User: Which surface of the UPF0102 protein HEAR0176 does this nanobody cover?

Target: MRLPTFLKRPRTARQIVGQMGEDEALRYLQKQGLALIERNFRCKGGEIDLVMQDGDTLVFVEVRKRADKNHGGAAASVTPEKQKRLIVAAHIFLQRYKMPPACRFDVIAIDATEMNWLKNAIES

Starting binder: QLQLVESGGGLVQAGGSLRLSCTASGSTASRGWFRQGPGKEREFVAVIMISIGMIYYVDSVKGRFTISRDNAKNTLYLQMNSLKSEDTAVYYCAAKDIQYFDDDYWGKGTRVTVSS

Structure prediction before any mutation:
Amino acid sequence: MRLPTFLKRPRTARQIVGQMGEDEALRYLQKQGLALIERNFRCKGGEIDLVMQDGDTLVFVEVRKRADKNHGGAAASVTPEKQKRLIVAAHIFLQRYKMPPACRFDVIAIDATEMNWLKNAIES
Amino acid sequence: QLQLVESGGGLVQAGGSLRLSCTASGSTASRGWFRQGPGKEREFVAVIMISIGMIYYVDSVKGRFTISRDNAKNTLYLQMNSLKSEDTAVYYCAAKDIQYFDDDYWGKGTRVTVSS
Repeated sequence: MRLPTFLKRPRTARQIVGQMGEDEALRYLQKQGLALIERNFRCKGGEIDLVMQDGDTLVFVEVRKRADKNHGGAAASVTPEKQKRLIVAAHIFLQRYKMPPACRFDVIAIDATEMNWLKNAIES
Repeated sequence: QLQLVESGGGLVQAGGSLRLSCTASGSTASRGWFRQGPGKEREFVAVIMISIGMIYYVDSVKGRFTISRDNAKNTLYLQMNSLKSEDTAVYYCAAKDIQYFDDDYWGKGTRVTVSS
């Protein structure tokens, strides 16, 4: 008798829930006309949730969830440490281009029922 | 079309300094320097990403070469200190136009010769 599928642990469901905010942010940005380049880019010292293209501009997107707003609003709550990690990751990502294109950093702030897109929310 | 004009190359003794200039005819998303030594492939030297203010250098020139800008003249500089014979190359300015994601632009190059 083969083991039934229901004996597989619900870890898949928890992994899916852990990414629900990013999946929704991606679909939202695609509906706004942005094209996905890469998601969940990781390197030593940093990571980027979504790398998108908006016309001639590369957009590095940080997706923030409800828990993060305890630090004073979505855009204002990106800590200096998280900004450094995002900037490090962007630097490494950009090495794939001989000459880097125009870039910006955006934040998608997710509350229970709302998604707020904050353009140029991380000044570097 | 975006135009890039380099200047400042020449002959210099090892340990010496030179400053290269690159003047652009329009707005750029990034600008930088590449070099090609005798019998070698063109290699990256340094770049500035204008929109996010990031600068990075190839490891072999870190601490010796510095990028700076004069925005009024739309000119990028490469200050090259503690020059070594390995730095002998034709140096090319390169740029990404702010409006053309897929296109890179190149200067004609300026020769740097480091004698020992």

Reply: It covers a largely nonpolar patch centred on the target loop from Y97 to A102, flanked by helix residues I87, H91 and L94, strand residues C103 and F105, and the region around D56. All structures and binding effects here are computed, not measured. Numbering runs sequentially along each chain and follows no antibody scheme.

User: Does changing I to T at binder position 52 enhance binding?

Reply: No, predicted binding falls sharply. Binder I52 rests against target C103 and F105, and its backbone hydrogen-bonds to target S124. With threonine, no reliable pose emerges, perhaps because a smaller, polar side chain covers that nonpolar spot poorly. The starting binder remains the reference, the best design so far, on which each trial builds.

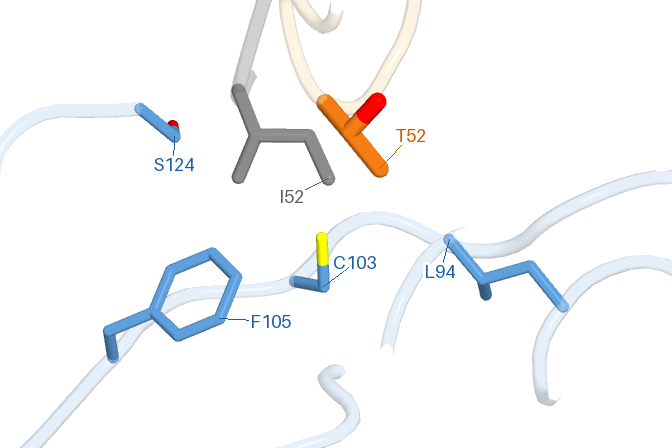
I to T at position 52, with the old side chain gray, the new one orange, and target L94, C103, F105 and S124 blue. Only one of the repeated predictions is pictured each time, with dashes for its possible hydrogen bonds; some don't hold up in repeat predictions, and the text doesn't count them.

User: Evaluate A to V at position 29 together with S to F at position 30.

Reply: Predicted affinity decreases greatly. Binder A29 lies against target P101 and A102, while binder S30 touches target P100 and hydrogen-bonds to its backbone. The variant cannot be placed confidently. Crowding is plausible, but the trial does not separate the edits.

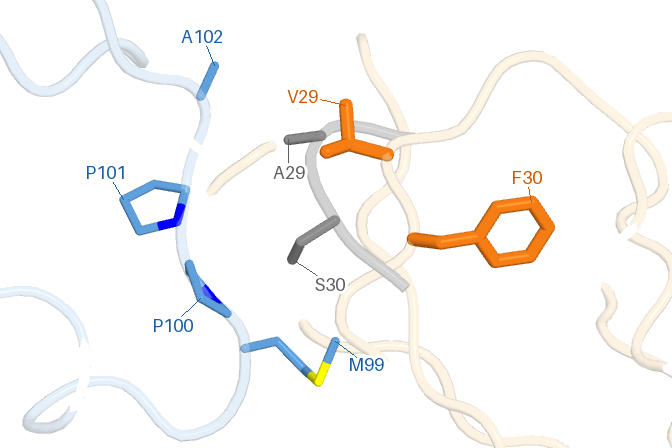
A to V at position 29 and S to F at position 30, overlaid on the reference pose by target M99 to A102.

User: Does Y to S at position 100 help or hurt?

Reply: It helps in the prediction, and this variant becomes the reference. Both tyrosine and serine only graze target D56, so the contacts do not explain the gain.

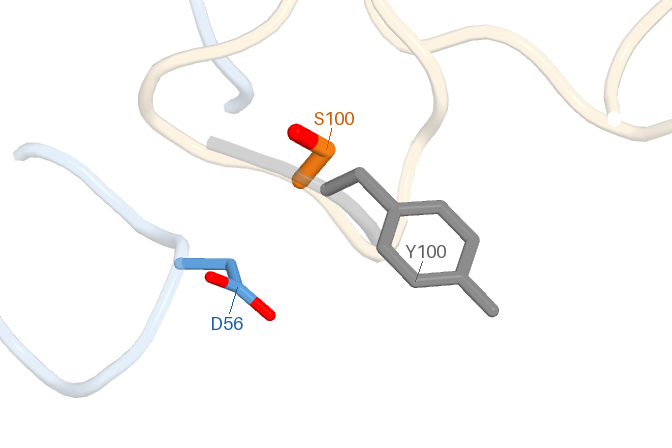
Y to S at position 100, near target D56.

User: In what direction, if any, would D to Y at position 104 move binding?

Reply: Steeply downward, as modelled. Binder D104 sits against target M99, and the tyrosine variant has no dependable pose. The ring may be too bulky, or the acidic group may matter. D104 stays.

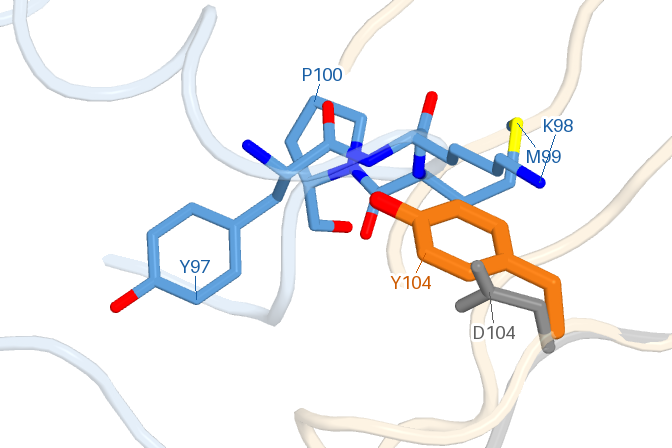
D to Y at position 104, overlaid on the reference pose by target Y97 to P100.

User: Can S to D at position 30, with D to E at position 104, be regarded as beneficial?

Reply: No, the pair is predicted to be very detrimental. The original residues meet target P100 and M99 respectively, but the variant finds no convincing placement. Aspartate brings charge close to the target backbone, and glutamate lengthens an existing acid. Either could be responsible.

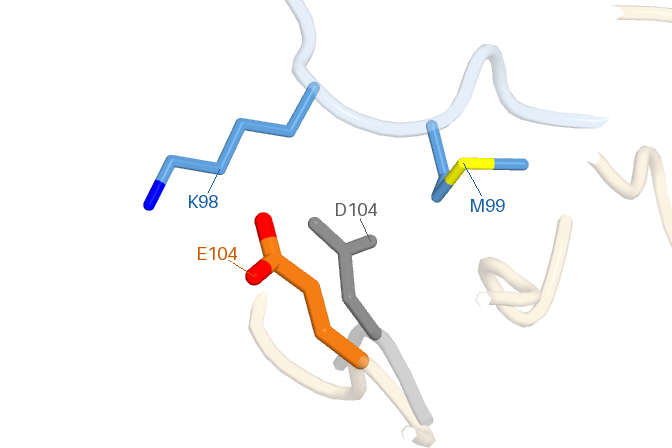
D to E at position 104, overlaid on the reference pose by target K98 and M99.

User: Does F to H at position 101 sacrifice binding strength?

Reply: Yes, predicted strength is sacrificed. Binder F101 nestles among target Q53, D56, L58, Y97 and P101, with a backbone hydrogen bond to D56. Histidine touches and hydrogen-bonds to D56 but loses the rest, suggesting that this site prefers the larger, nonpolar ring.

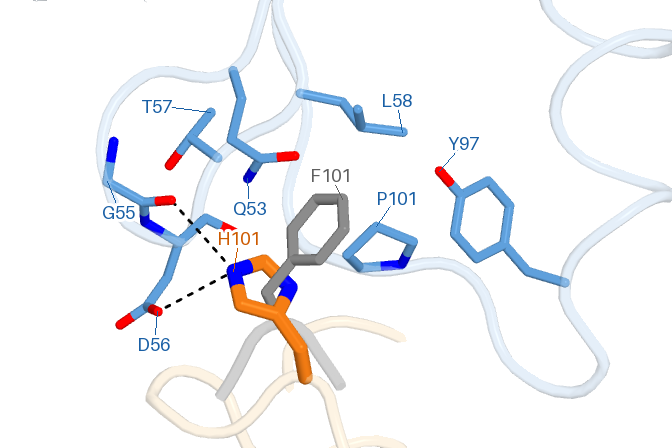
F to H at position 101, among target Q53, D56, L58, Y97 and P101.

User: Does S to L at position 30 enhance binding?

Reply: No, it greatly reduces computed binding. Leucine lacks the hydroxyl that serine can offer the backbone of target P100, and it needs more room. Either difference might explain why the pose becomes uncertain.

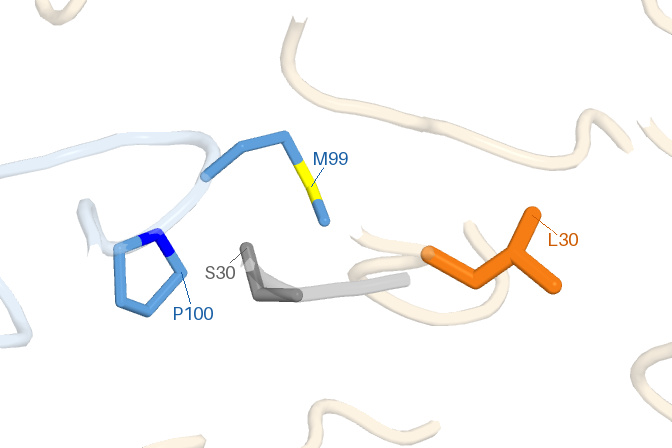
S to L at position 30, overlaid on the reference pose by target M99 and P100.

User: Evaluate the effect of S to I at position 30.

Reply: Expected affinity decreases sharply. No trustworthy pose replaces serine's close fit against target P100. Isoleucine branches nearer the backbone than leucine, so rearranging the nonpolar bulk apparently solves nothing.

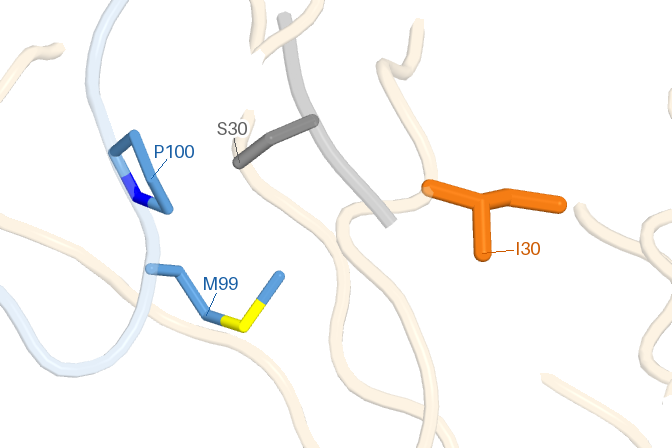
S to I at position 30, overlaid on the reference pose by target M99 and P100.

User: Do A to M at position 94 and A to Y at position 95 together help or hurt?

Reply: They hurt predicted binding badly. Binder A94 lies against target M99, which binder A95 only brushes. The variant has no settled pose. Larger side chains may crowd that methionine or disturb the nanobody's fold, though this trial cannot apportion blame.

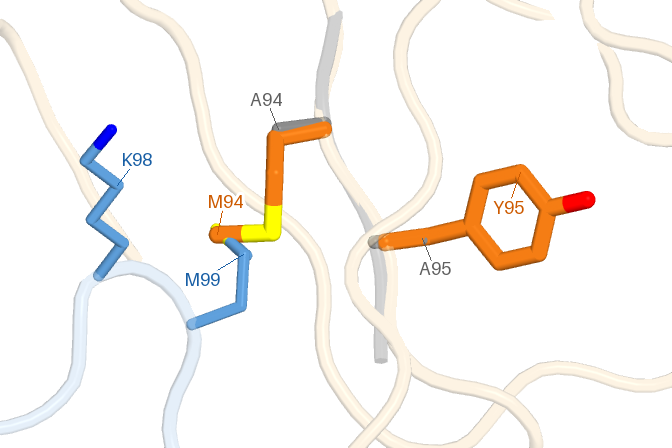
A to M at position 94 and A to Y at position 95, overlaid on the reference pose by target K98 and M99.

User: Which way, if any, would R to Q at position 31 move binding?

Reply: Upward, by prediction, so binder Q31 joins S100 in the reference. The edit removes a positive charge, but both side chains make only marginal contact with target M99, leaving the improvement unexplained.

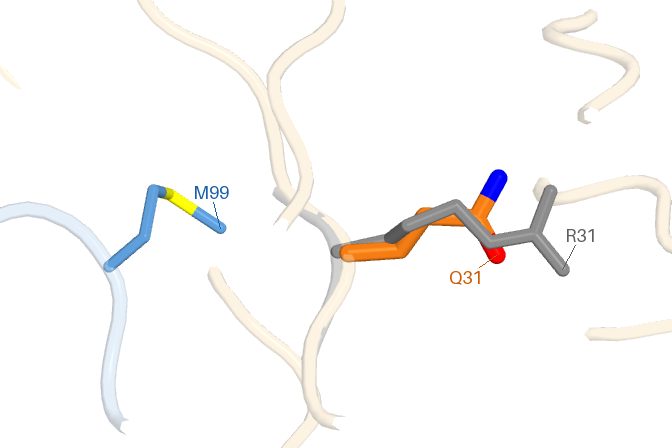
R to Q at position 31, near target M99.

User: Is S to Y at position 30 beneficial for engaging the target?

Reply: No, it is computed to be strongly detrimental, and no reliable pose remains. Tyrosine keeps a hydroxyl but carries it beyond a large ring, probably too far out to reproduce serine's bond to the backbone of target P100.

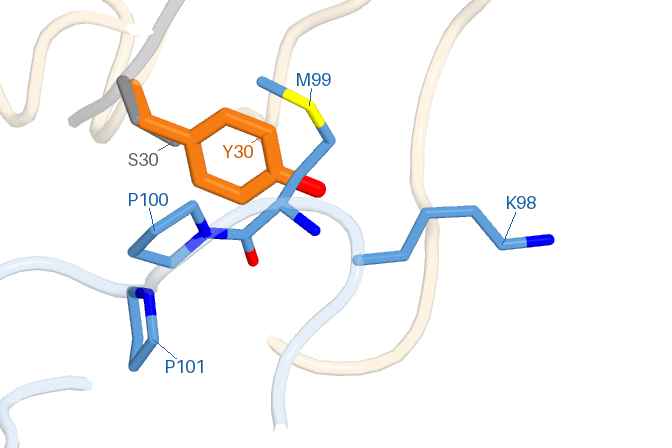
S to Y at position 30, overlaid on the reference pose by target K98 to P101.

User: Does S to L at position 30, with I to V at position 52, sacrifice strength?

Reply: Yes, a great deal of predicted strength. The original residues meet target P100, C103 and F105, whereas the variant cannot be positioned with confidence. The leucine edit is already very damaging alone, so this says little about valine.

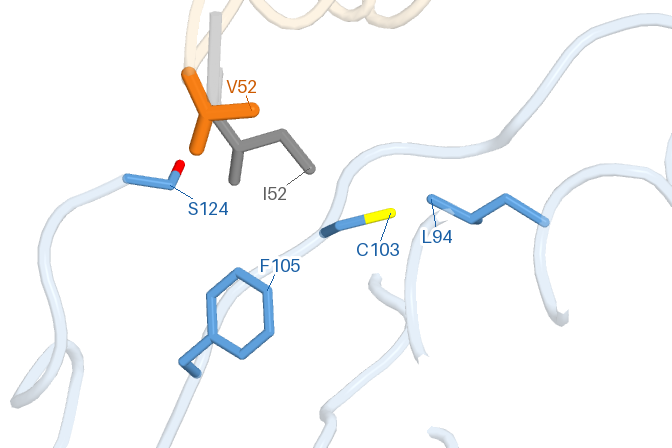
I to V at position 52, overlaid on the reference pose by target L94, C103, F105 and S124.

User: Does A to M at position 95, with D to S at position 104, enhance binding?

Reply: No, modelled binding drops steeply. Binder A95 skims target M99 and binder D104 rests on it, but the variant yields no credible arrangement. Added bulk, the lost acid or both could be the cause.

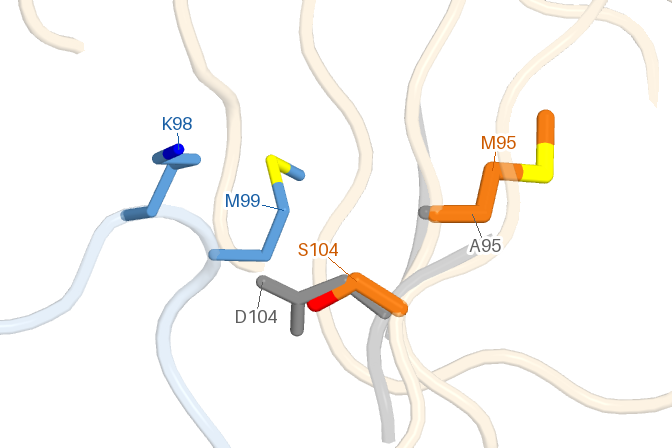
A to M at position 95 and D to S at position 104, overlaid on the reference pose by target K98 and M99.

User: Evaluate A to Y at position 95 on its own.

Reply: Predicted affinity decreases greatly, again without a dependable pose, so this edit is damaging even with binder A94 intact. Alanine's faint contact with target M99 hardly explains that. There may simply be no room for a ring within the binder.

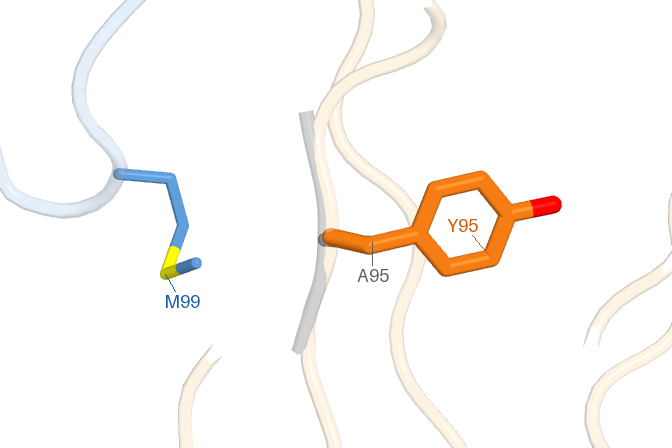
A to Y at position 95, overlaid on the reference pose by target M99.

User: Does D to M at position 104 help or hurt?

Reply: It hurts severely in the prediction. Methionine keeps the contact with target M99 and adds target K98. Binder V47 gains target M99 and binder Y56 gains target Q95, while binder W106 loses target K98. Added contacts evidently need not improve a design. Aspartate's charge or shape may support the binder's loop, though no salt bridge to the target is seen.

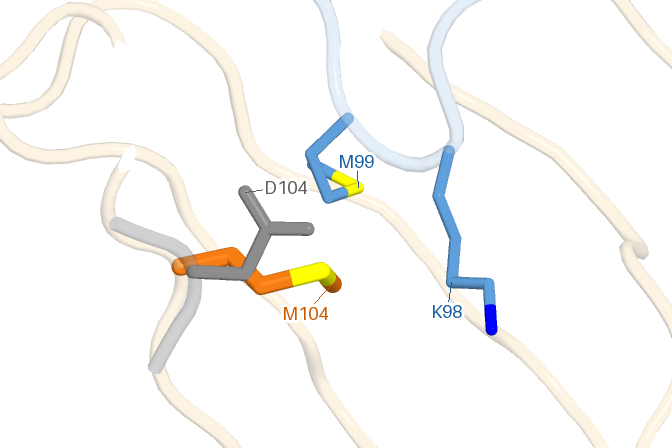
D to M at position 104, beside target K98 and M99.

User: In what direction, if any, would S to V at position 51 move binding?

Reply: Far downward, as computed. Binder S51 hydrogen-bonds to the backbone of target C103, while valine makes no lasting target contact. The likely cost is losing the hydroxyl that satisfies a polar group on this strand.

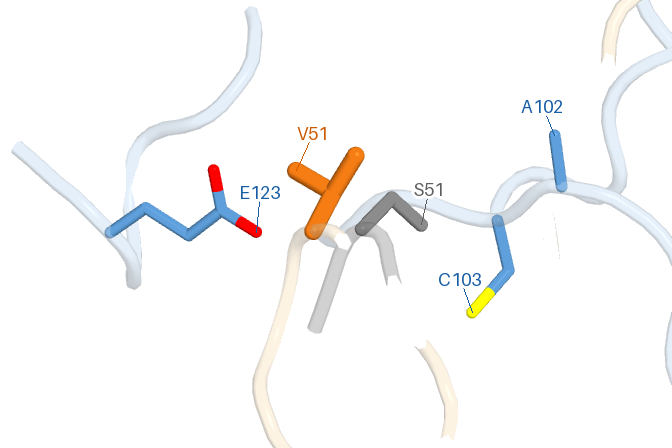
S to V at position 51, near target A102, C103 and E123.

User: Can M to V at position 49, with Y to M at position 56, be regarded as beneficial?

Reply: Yes, the pair is predicted to be beneficial, and both enter the reference. Binder M49 touches target L94 and P100, whereas valine touches target P100 and C103. Binder M56 keeps tyrosine's contact with target H91. Elsewhere, binder V47 gains target M99 and binder M54 loses target I87. The nonpolar surfaces may fit more snugly, but neither edit can be credited alone.

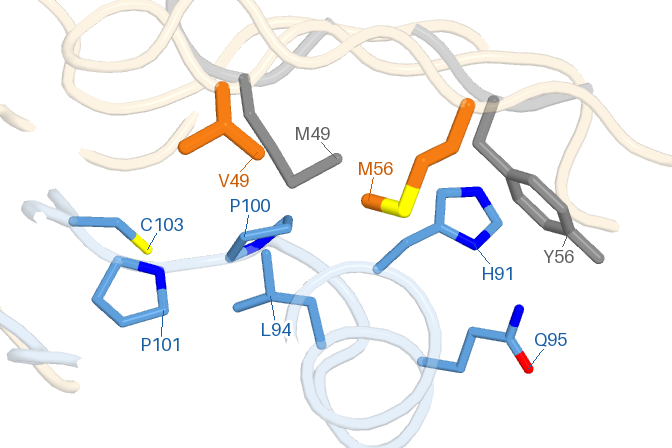
M to V at position 49 and Y to M at position 56, with target H91, L94, P100 and C103.

User: Does Q to R at position 99 sacrifice binding strength?

Reply: No, predicted strength is roughly preserved. Either side chain scarcely reaches target D56, so arginine's charge seems to find little use. Binder K96 gains a hydrogen bond to the backbone of target M99 without clear benefit, and the reference keeps Q99.

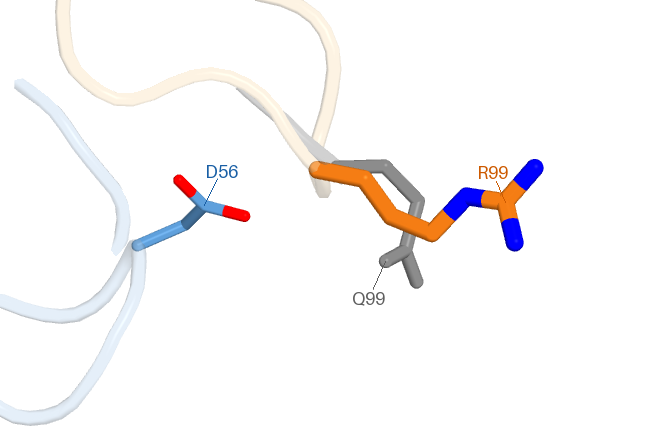
Q to R at position 99, near target D56.

User: Which design is best overall?

Reply: The one carrying Y to S at position 100, R to Q at position 31, M to V at position 49 and Y to M at position 56. Its predicted binding is far better than the starting binder's, and its interface is modelled with confidence.

Final binder: QLQLVESGGGLVQAGGSLRLSCTASGSTASQGWFRQGPGKEREFVAVIVISIGMIMYVDSVKGRFTISRDNAKNTLYLQMNSLKSEDTAVYYCAAKDIQSFDDDYWGKGTRVTVSS

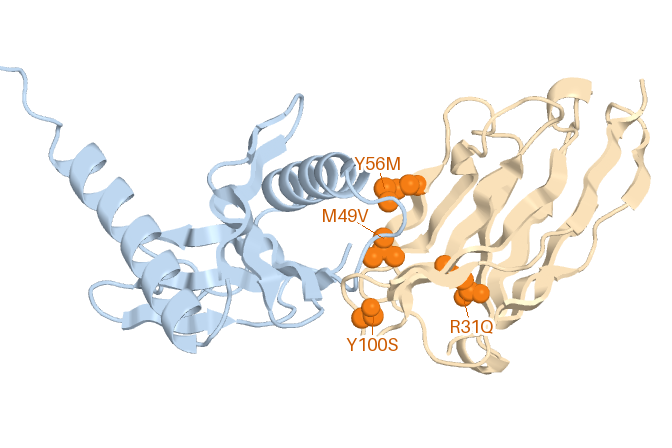
The whole final complex, with the target pale blue, the binder pale orange and side chains that differ from the start as orange spheres.

User: What does this target want from a binder?

Reply: The predictions favor a close, mostly nonpolar fit around the target loop from K98 to A102. Binder F34, V47, A94, K96 and D104 surround target M99, while binder A29, V49 and W106 cover neighbouring loop residues. On the flanks, they favor phenylalanine at binder position 101 against target L58 and Y97, and isoleucine at position 52 against target C103 and F105. Binder M54 and M56 cover the helix at target H91, with M56 and V49 supported only as a pair.

Where the target offers backbone, at P100 and C103, the predictions favor small hydrogen-bonding serines at binder positions 30 and 51. They also favor keeping aspartate at binder position 104 and, at the fringe, glutamine at 31 and serine at 100, for reasons the contacts leave open.

In the binder, they argue against bulk at positions 30 and 95, trading either backbone-binding serine for a nonpolar residue, more polar replacements at 52 and 101, and large uncharged side chains at 104.